The target is the UPF0301 protein RT0098 from Rickettsia typhi.

Target sequence: MCDKIFHNLSGKTLVATPYVITKGIYHKSLIYMLSHTEEGAIGLIFNRLVNHVDLKSFFKIKEDKITSQVIVPIYLGGPIEHEKGFFLHSRDYNKNLLLDFHNDLAVSSNLEISEDIAFGQGPKNSLFIVGYTAWKPGQLEEELEKNLWLVMDCNKEFIFADNPENKWHNALKHLGIDEMYFSSQIGNA

Starting nanobody (VHH), numbered sequentially rather than by an antibody scheme: QLQLVESGGGLVQAGGSMRLSCAASRNIEVYEVGWHRQAPGKQRELVAKIFLSSTSYADSVKGRFTISRDNTKNTVYLQMNSLKVEDTAVYYCAAENAATGETYWGQGTQVTVSS

In silico complex, binder last:
């Protein structure tokens, strides 16, 4: 067996480099990695706000007497399966988790969490994300080798801050990186 | 190329239980894996599927069948309880890669439920 050590990026954040990813939904994106194996990877963009919705109407939550709307922002997680919703959330909520990252963060994707949020019994912090990003086998590793992404750890305060337009720049600041650094690293002459 | 091999089928009496296994040749963590079945003269139908830890079931099997997986063994299971004659079918495992949309199928395993 001649395989190299595989560095699993599940639970890490990818930070797009702007002069390699110059357009589209990945430009200046932050991606929370859900799974990373030799067969590919799955992640959620978490700084791309696209709409606000009433959660009760969106999930068609039935209620006997409550009429108050629960308006939440919707983030675009990627181009795949826009009807699939994910909640990236704090671990004070632990019912039927899709994924548990053990860093006070989890992901859920079921009706139960949407109902709990709508009725005030959800996690303290959450992001509602629709769609996801996926990589073919070897694709993420190749993109990392080509410097399309930097890797960082994000705490819950960073992830749940209500600043989607500034979050990418704040990620660079946390990494101690001047944006001009990317121009010299990418070699976009 | 992902290869899938089903096992665990056979003959069982109504009311009995059976566990099917779908062994994959590669890690299946990023795949959506499902069990499908095809009874004689009928179209193939989805029975259960699993993506990450999220499961879903056809109405006809809810409460009786459980899909699960063990990523360390590259295997997906279908636990079938309270079997009925109408569960008689060839059961197929299918895996769809989330990134490519490509779907891989096993060759199937026969489940026969006798009255």
């Amino acid at each position: 067996m001649c395989d190299k050590i595989f560095h699993n990026l599940s639970g890490k954040t990818l930070v797009a480099t702007p002069y390699v990813i110059t357009k589209g939904i990945y430009h200046k994106s932050l991606i929370y990695m859900l799974s990373h194996t030799e067969e590919g990877a799955i992640g959620l963009i978490f700084n791309r706000l696209v709409n606000h919705v009433d959660l009760k109407s969106f999930f068609k939550i039935k209620e006997d007497k409550i009429t108050s709307q629960v308006i939440v922002p919707i983030y675009l997680g990627g181009p795949i399966e826009h009807e699939k919703g994910f909640f990236l959330h704090s671990r004070d909520y632990n019912k039927n988790l899709l994924l548990d990252f053990h860093n006070d963060l989890a992901v859920s994707s079921n009706l139960e969490i949407s109902e709990d949020i709508a009725f005030g019994q959800g996690p303290k912090n959450s992001l509602f994300i629709v769609g996801y990003t996926a990589w073919k086998p070897g694709q993420l590793e190749e993109e990392l080798e080509k410097n399309l992404w930097l890797v960082m750890d994000c705490n819950k305060e960073f992830i749940f801050a209500d600043n989607p337009e500034n979050k990418w720049h704040n990620a660079l600041k946390h990494l101690g990186i001047d944006e001009m650094y990317f121009s010299s690293q990418i070699g976009n002459a | 190329q992902l290869q899938l091999v089903e096992s665990g089928g056979g003959l069982v009496q109504a009311g009995g239980s059976m566990r099917l296994s779908c062994a994959a040749s590669r890690n299946i963590e990023v795949y959506e894996v499902g069990w499908h079945r095809q009874a004689p003269g009928k179209q193939r139908e989805l029975v259960a599927k699993i993506f990450l830890s999220s499961t879903s079931y056809a109405d006809s099997v809810k409460g009786r069948f459980t899909i699960s997986r063990d990523n360390t063994k590259n295997t997906v299971y279908l636990q079938m309880n309270s079997l009925k004659v109408e569960d008689t079918a060839v059961y197929y495992c299918a895996a769809e890669n989330a990134a490519t949309g490509e779907t891989y199928w096993g060759q199937g395993t026969q489940v026969t439920v006798s009255s």

Nothing here is measured: every structure and every effect on binding is a computed prediction.

## Trial 1: E32L/A98L

Were the binder to take on E32L/A98L, the predicted result would be a large loss of binding. In the starting design, Glu32 in CDR1 grazes target Lys84, and Ala98 in CDR3 rests against target Tyr132. The variant cannot be placed reliably on the target, and this trial alone cannot separate the two substitutions. The starting design remains the running best.

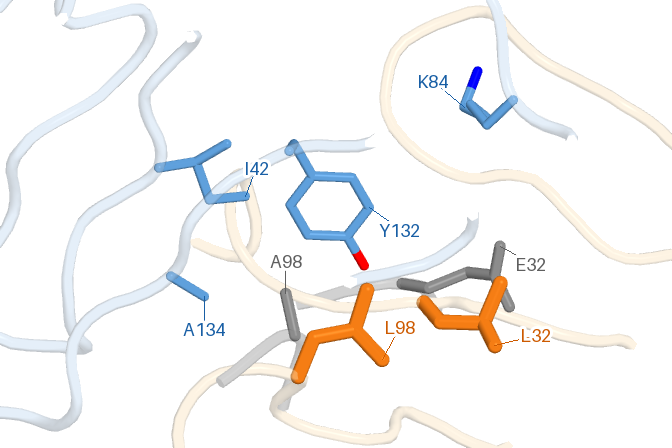
E32L/A98L near target Ile42, Lys84, Tyr132 and Ala134, with old side chains gray, new ones orange and target residues blue. Only one of the repeated predictions is pictured each time, with dashes for its possible hydrogen bonds; some don't hold up in repeat predictions, and the text doesn't count them.

## Trial 2: Y31N/A99I

For the Y31N/A99I variant, we'd expect binding to be far weaker than the running best's. Binder Tyr31 hydrogen-bonds to target Glu39, while binder Ala99 nestles against target Ala134, Trp135 and Lys136. No dependable bound structure emerges; lost reach at 31 or added bulk at 99 could be responsible. Both substitutions are dropped.

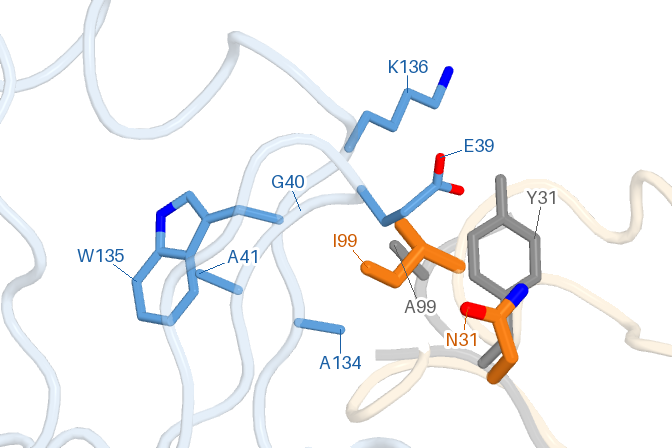
Y31N/A99I with target Glu39, Ala134, Trp135 and Lys136.

## Trial 3: A98L

Relative to the running best, A98L is predicted to strongly disfavor complex formation. This substitution alone is enough to leave the binder's placement uncertain, which suggests that the space beside target Tyr132 fits a methyl group but not leucine. The binder keeps Ala98.

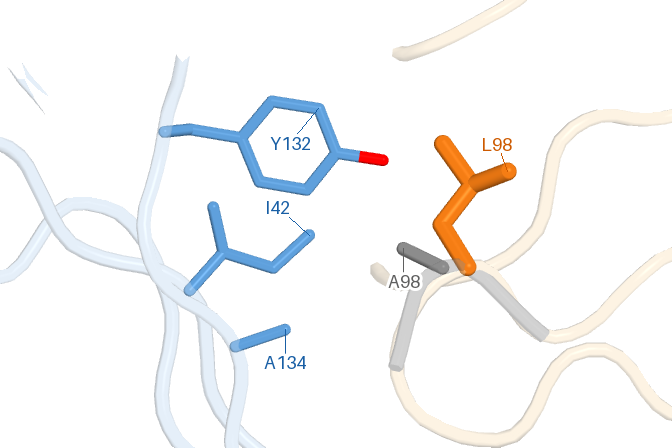
A98L with target Ile42, Tyr132 and Ala134.

## Trial 4: R26N

The R26N change probably hurts predicted binding. Arg26 in CDR1 forms a salt bridge with target Glu39. Asparagine offers a neutral hydrogen bond instead, plausibly a poorer match for the carboxylate. Binder Leu52 gains contact with target Phe86, but the running best stands.

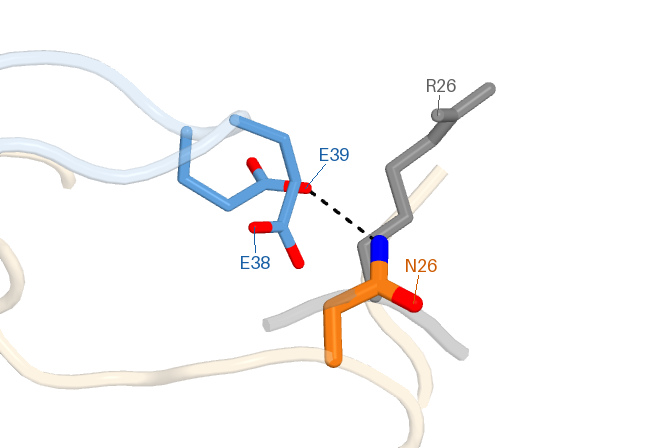
R26N with target Glu38 and Glu39.

## Trial 5: V30N

V30N is predicted to be detrimental to binding, relative to the running best. Val30 in CDR1 lies against target Glu39, Gly40 and Ile42. The variant has no trustworthy modelled position, perhaps because burying a polar amide beside isoleucine is costly. Valine stays.

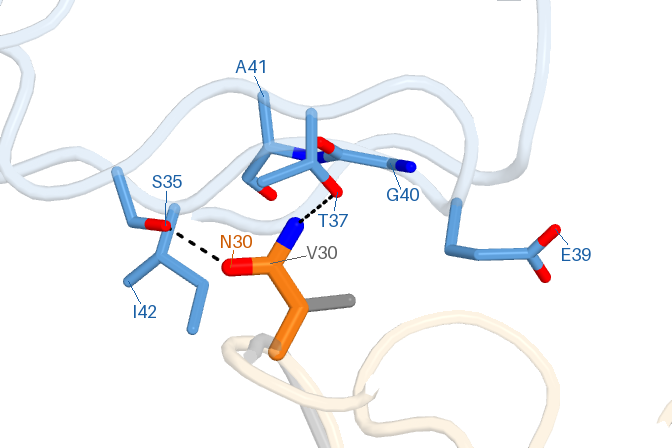
V30N with target Glu39, Gly40 and Ile42.

## Trial 6: A99V

A99V on the target: a large predicted impairment. Just two extra methyl groups leave the binder without a clear docking position. Its Ala99, which is retained, apparently fills the room available against target Ala134, Trp135 and Lys136.

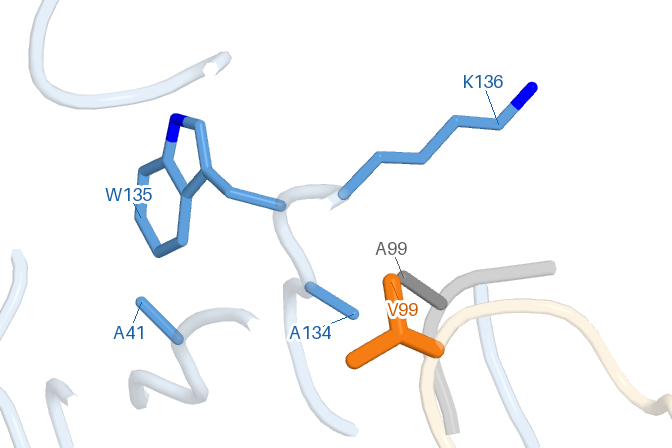
A99V with target Ala41, Ala134, Trp135 and Lys136.

## Trial 7: E96R

Were the binder to take on E96R, the predicted result would be a large improvement in binding. Glu96 in CDR3 has no stable partner on the target, whereas arginine forms a salt bridge with target Glu81. Greater reach and reversed charge likely let an idle position engage this acidic loop residue. E96R joins the running best.

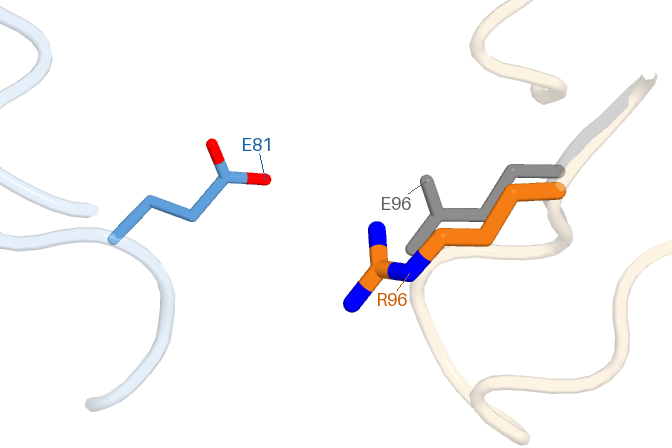
E96R with target Glu81.

## Trial 8: Y31F/S53G

For Y31F/S53G, we'd expect binding on par with the running best's. Binder Phe31 loses the hydrogen bond to target Glu39 but still leans on it, hinting that the ring matters more than the hydroxyl. In CDR2, Gly53 only brushes target Leu98 and Leu52 loses its packing there, while Ser54 gains a possibly compensating hydrogen bond to target Ser109. Neither substitution is adopted here.

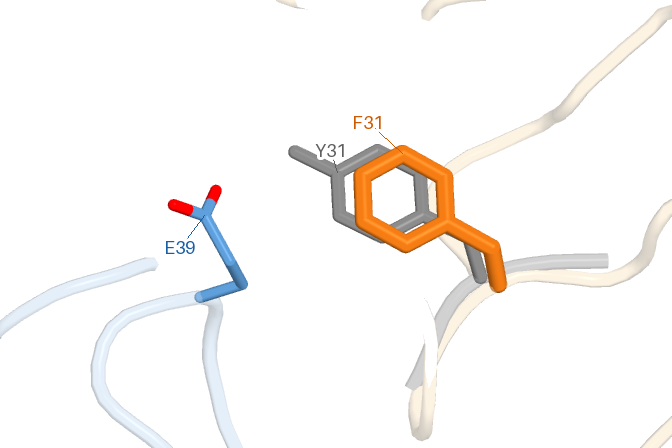
Y31F with target Glu39.

## Trial 9: E32D

Relative to the running best, E32D seems to leave modelled complex formation unaffected. Either acid at binder position 32 pairs with target Lys84 while sitting near the like charge of target Glu81, so the balance of attraction and repulsion presumably changes little. The running best is unchanged.

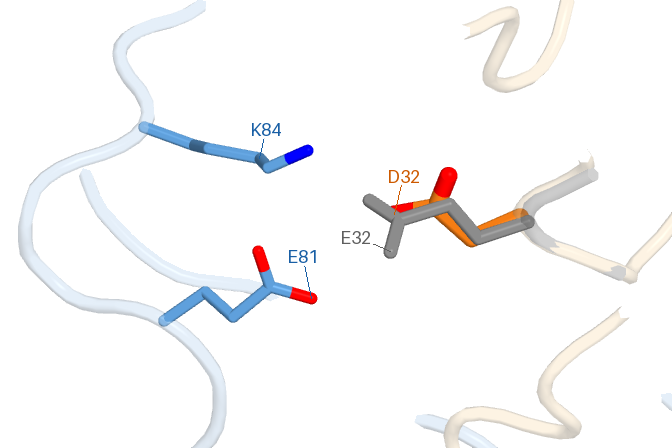
E32D with target Glu81 and Lys84.

## Trial 10: S53G

The S53G change seems to do nothing to predicted binding. Binder positions 52 and 53 loosen their hold on target Leu98, and binder Glu32 loses its salt bridge to target Lys84. The contacts do not explain why these losses cost so little. Serine stays in the running best.

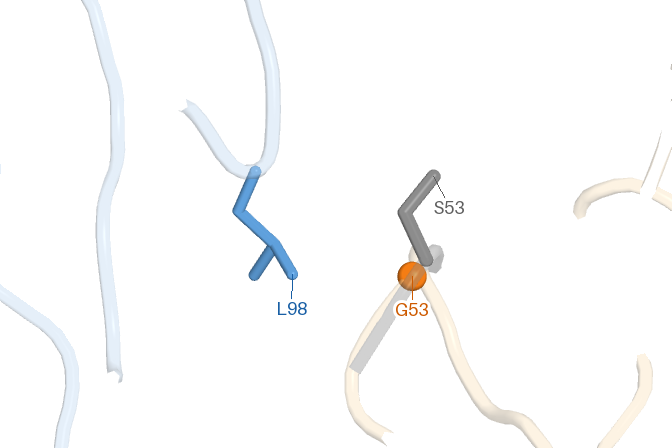
S53G with target Leu98.

## Trial 11: E32D/N97R

E32D/N97R is expected to be beneficial for binding, relative to the running best. Asn97 in CDR3 only skims target Glu39 and Pro137. Arginine forms a salt bridge with that glutamate, hydrogen-bonds to its backbone and lies against the proline. Binder Asp32 stays near target Glu81 but lacks the bridge to target Lys84. Since E32D alone is neutral, Arg97 likely supplies the gain, though the two may cooperate. Both are carried forward.

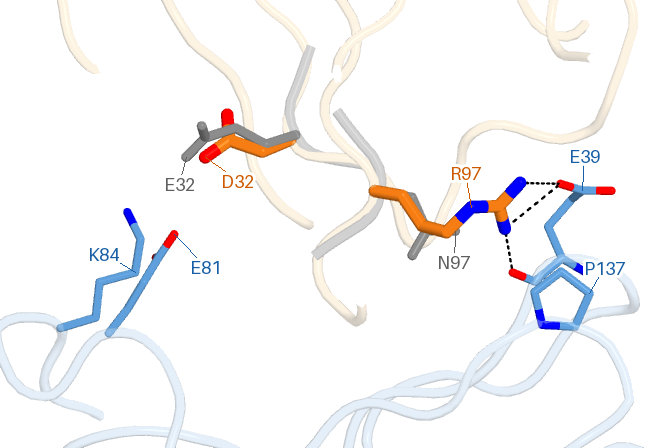
E32D/N97R with target Glu39, Glu81, Lys84 and Pro137.

## Trial 12: A99I

A99I on the target: a severe computed impairment. Isoleucine keeps alanine's neighbors and also reaches target Ile80, but binder Ala98 comes away from target Tyr132. As with valine, a branched side chain seems too big here and may wedge CDR3 out of position. It is discarded.

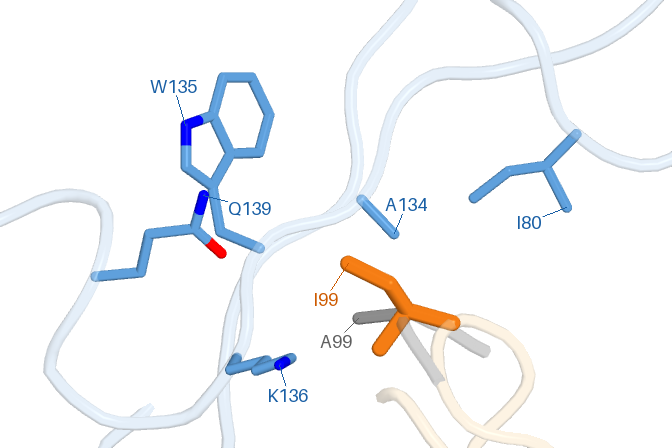
A99I with target Ile80, Ala134, Trp135 and Lys136.

## Trial 13: V30H

Were the binder to take on V30H, we'd predict a large loss of binding. Histidine adds hydrogen bonds to target Ser35 and the backbone of target Gly40. However, binder Arg26 loses its salt bridge to target Glu39, and binder Asn27 shifts from target Thr37 to Glu39. The larger, polar ring may displace CDR1; together with V30N, this argues for a compact nonpolar residue. Valine is retained.

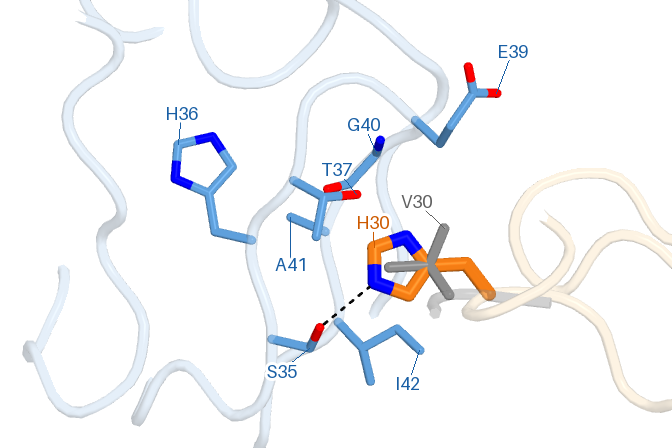
V30H with target Ser35, Thr37, Glu39, Gly40 and Ile42.

## Trial 14: N27E/D32H

For the N27E/D32H variant, we'd expect weaker binding than the running best's. Binder Glu27 adds a salt bridge to target Lys4 and hydrogen bonds to target Thr37 and the Glu38 backbone. Binder His32 replaces a like-charge encounter with hydrogen bonds to target Glu81 and Tyr132. Although binder Ser53 lets go of target Leu98, the contacts do not readily explain the decline, and neither substitution can be singled out. Both are dropped.

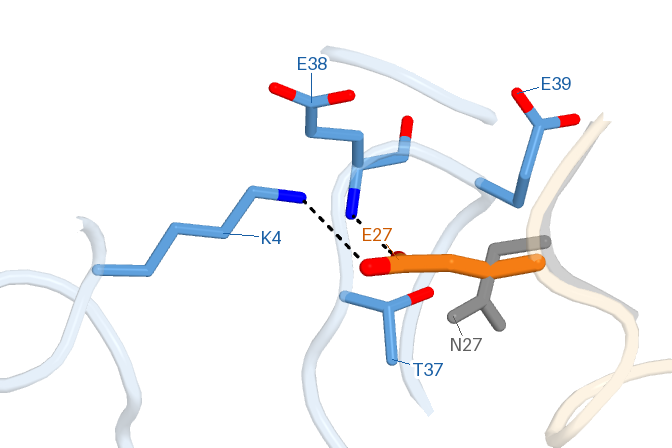
N27E with target Lys4, Thr37, Glu38 and Glu39.

## Trial 15: R26H

Relative to the running best, R26H is predicted to leave complex formation about the same. Histidine gives up the salt bridge but still touches target Glu39. That bridge thus appears dispensable in this design, perhaps because binder Arg97 now pairs with the same glutamate. The binder keeps Arg26.

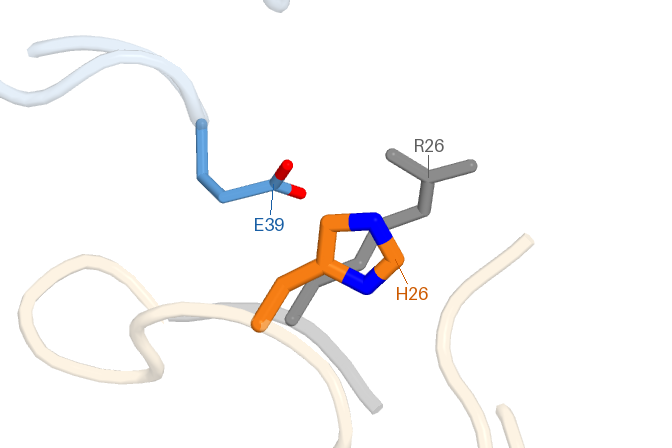
R26H with target Glu39.

## Trial 16: S53G

The S53G change now seems to help predicted binding. Binder Ser53 touches target Leu98 and hydrogen-bonds to its backbone, whereas glycine hardly reaches it, so the contacts do not account for the gain. Glycine's backbone freedom may let CDR2 settle in a way that pays off only with Asp32 and Arg97 in the binder, which would fit its earlier neutrality. S53G enters the running best.

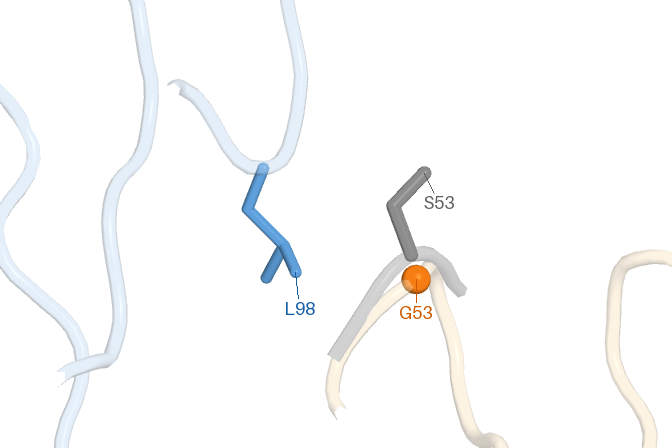
S53G with target Leu98.

## Trial 17: R97V

R97V is computed to be detrimental to binding, relative to the running best. Valine makes no lasting contact, giving up arginine's interactions with target Glu39 and Pro137, and new contacts in CDR1 and CDR2 evidently do not compensate. Length and positive charge both plausibly matter here, and the binder keeps Arg97.

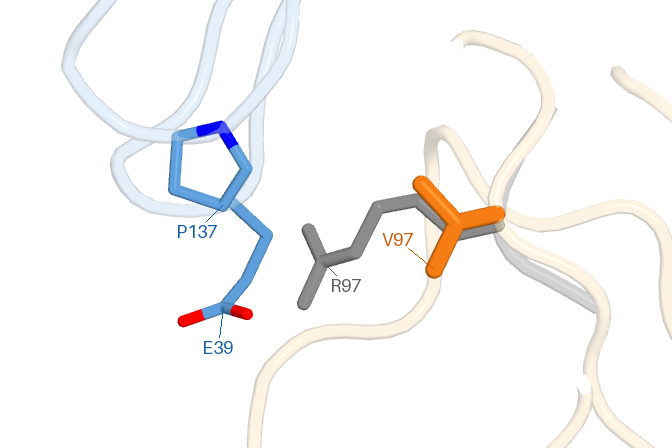
R97V with target Glu39 and Pro137.

## The resulting design

The best design overall carries E32D/S53G/E96R/N97R. Its interface is modelled with confidence, and it is predicted to bind far better than the starting nanobody.

Final sequence: QLQLVESGGGLVQAGGSMRLSCAASRNIEVYDVGWHRQAPGKQRELVAKIFLGSTSYADSVKGRFTISRDNTKNTVYLQMNSLKVEDTAVYYCAARRAATGETYWGQGTQVTVSS

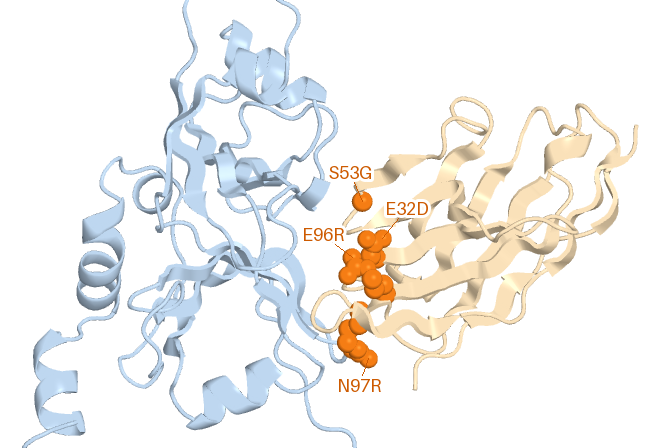
The final complex, with the target pale blue, the binder pale orange and side chains that differ from the start as orange spheres.

## What this target wants

The predictions favor long, positive side chains in CDR3: Arg96 for target Glu81 and Arg97 for target Glu39. Beside them, they favor alanine at binder positions 98 and 99, fitted closely against the target's Tyr132 to Lys136 stretch.

In CDR1, they favor compact, nonpolar Val30 against target Gly40 and Ile42. They appear to accept tyrosine or phenylalanine at binder position 31, either acid at 32 and, with Arg97 present, arginine or histidine at 26. In CDR2, Phe51 and Leu52, never varied, supply hydrophobic contact around target Ile42, and glycine is preferred at 53 once Asp32 and Arg97 are in place.

The predictions argue against bulk at binder positions 98 and 99, polar residues at 30, and short, uncharged side chains at 97. They also caution against judging a substitution by its new contacts alone, since it can dislodge others nearby.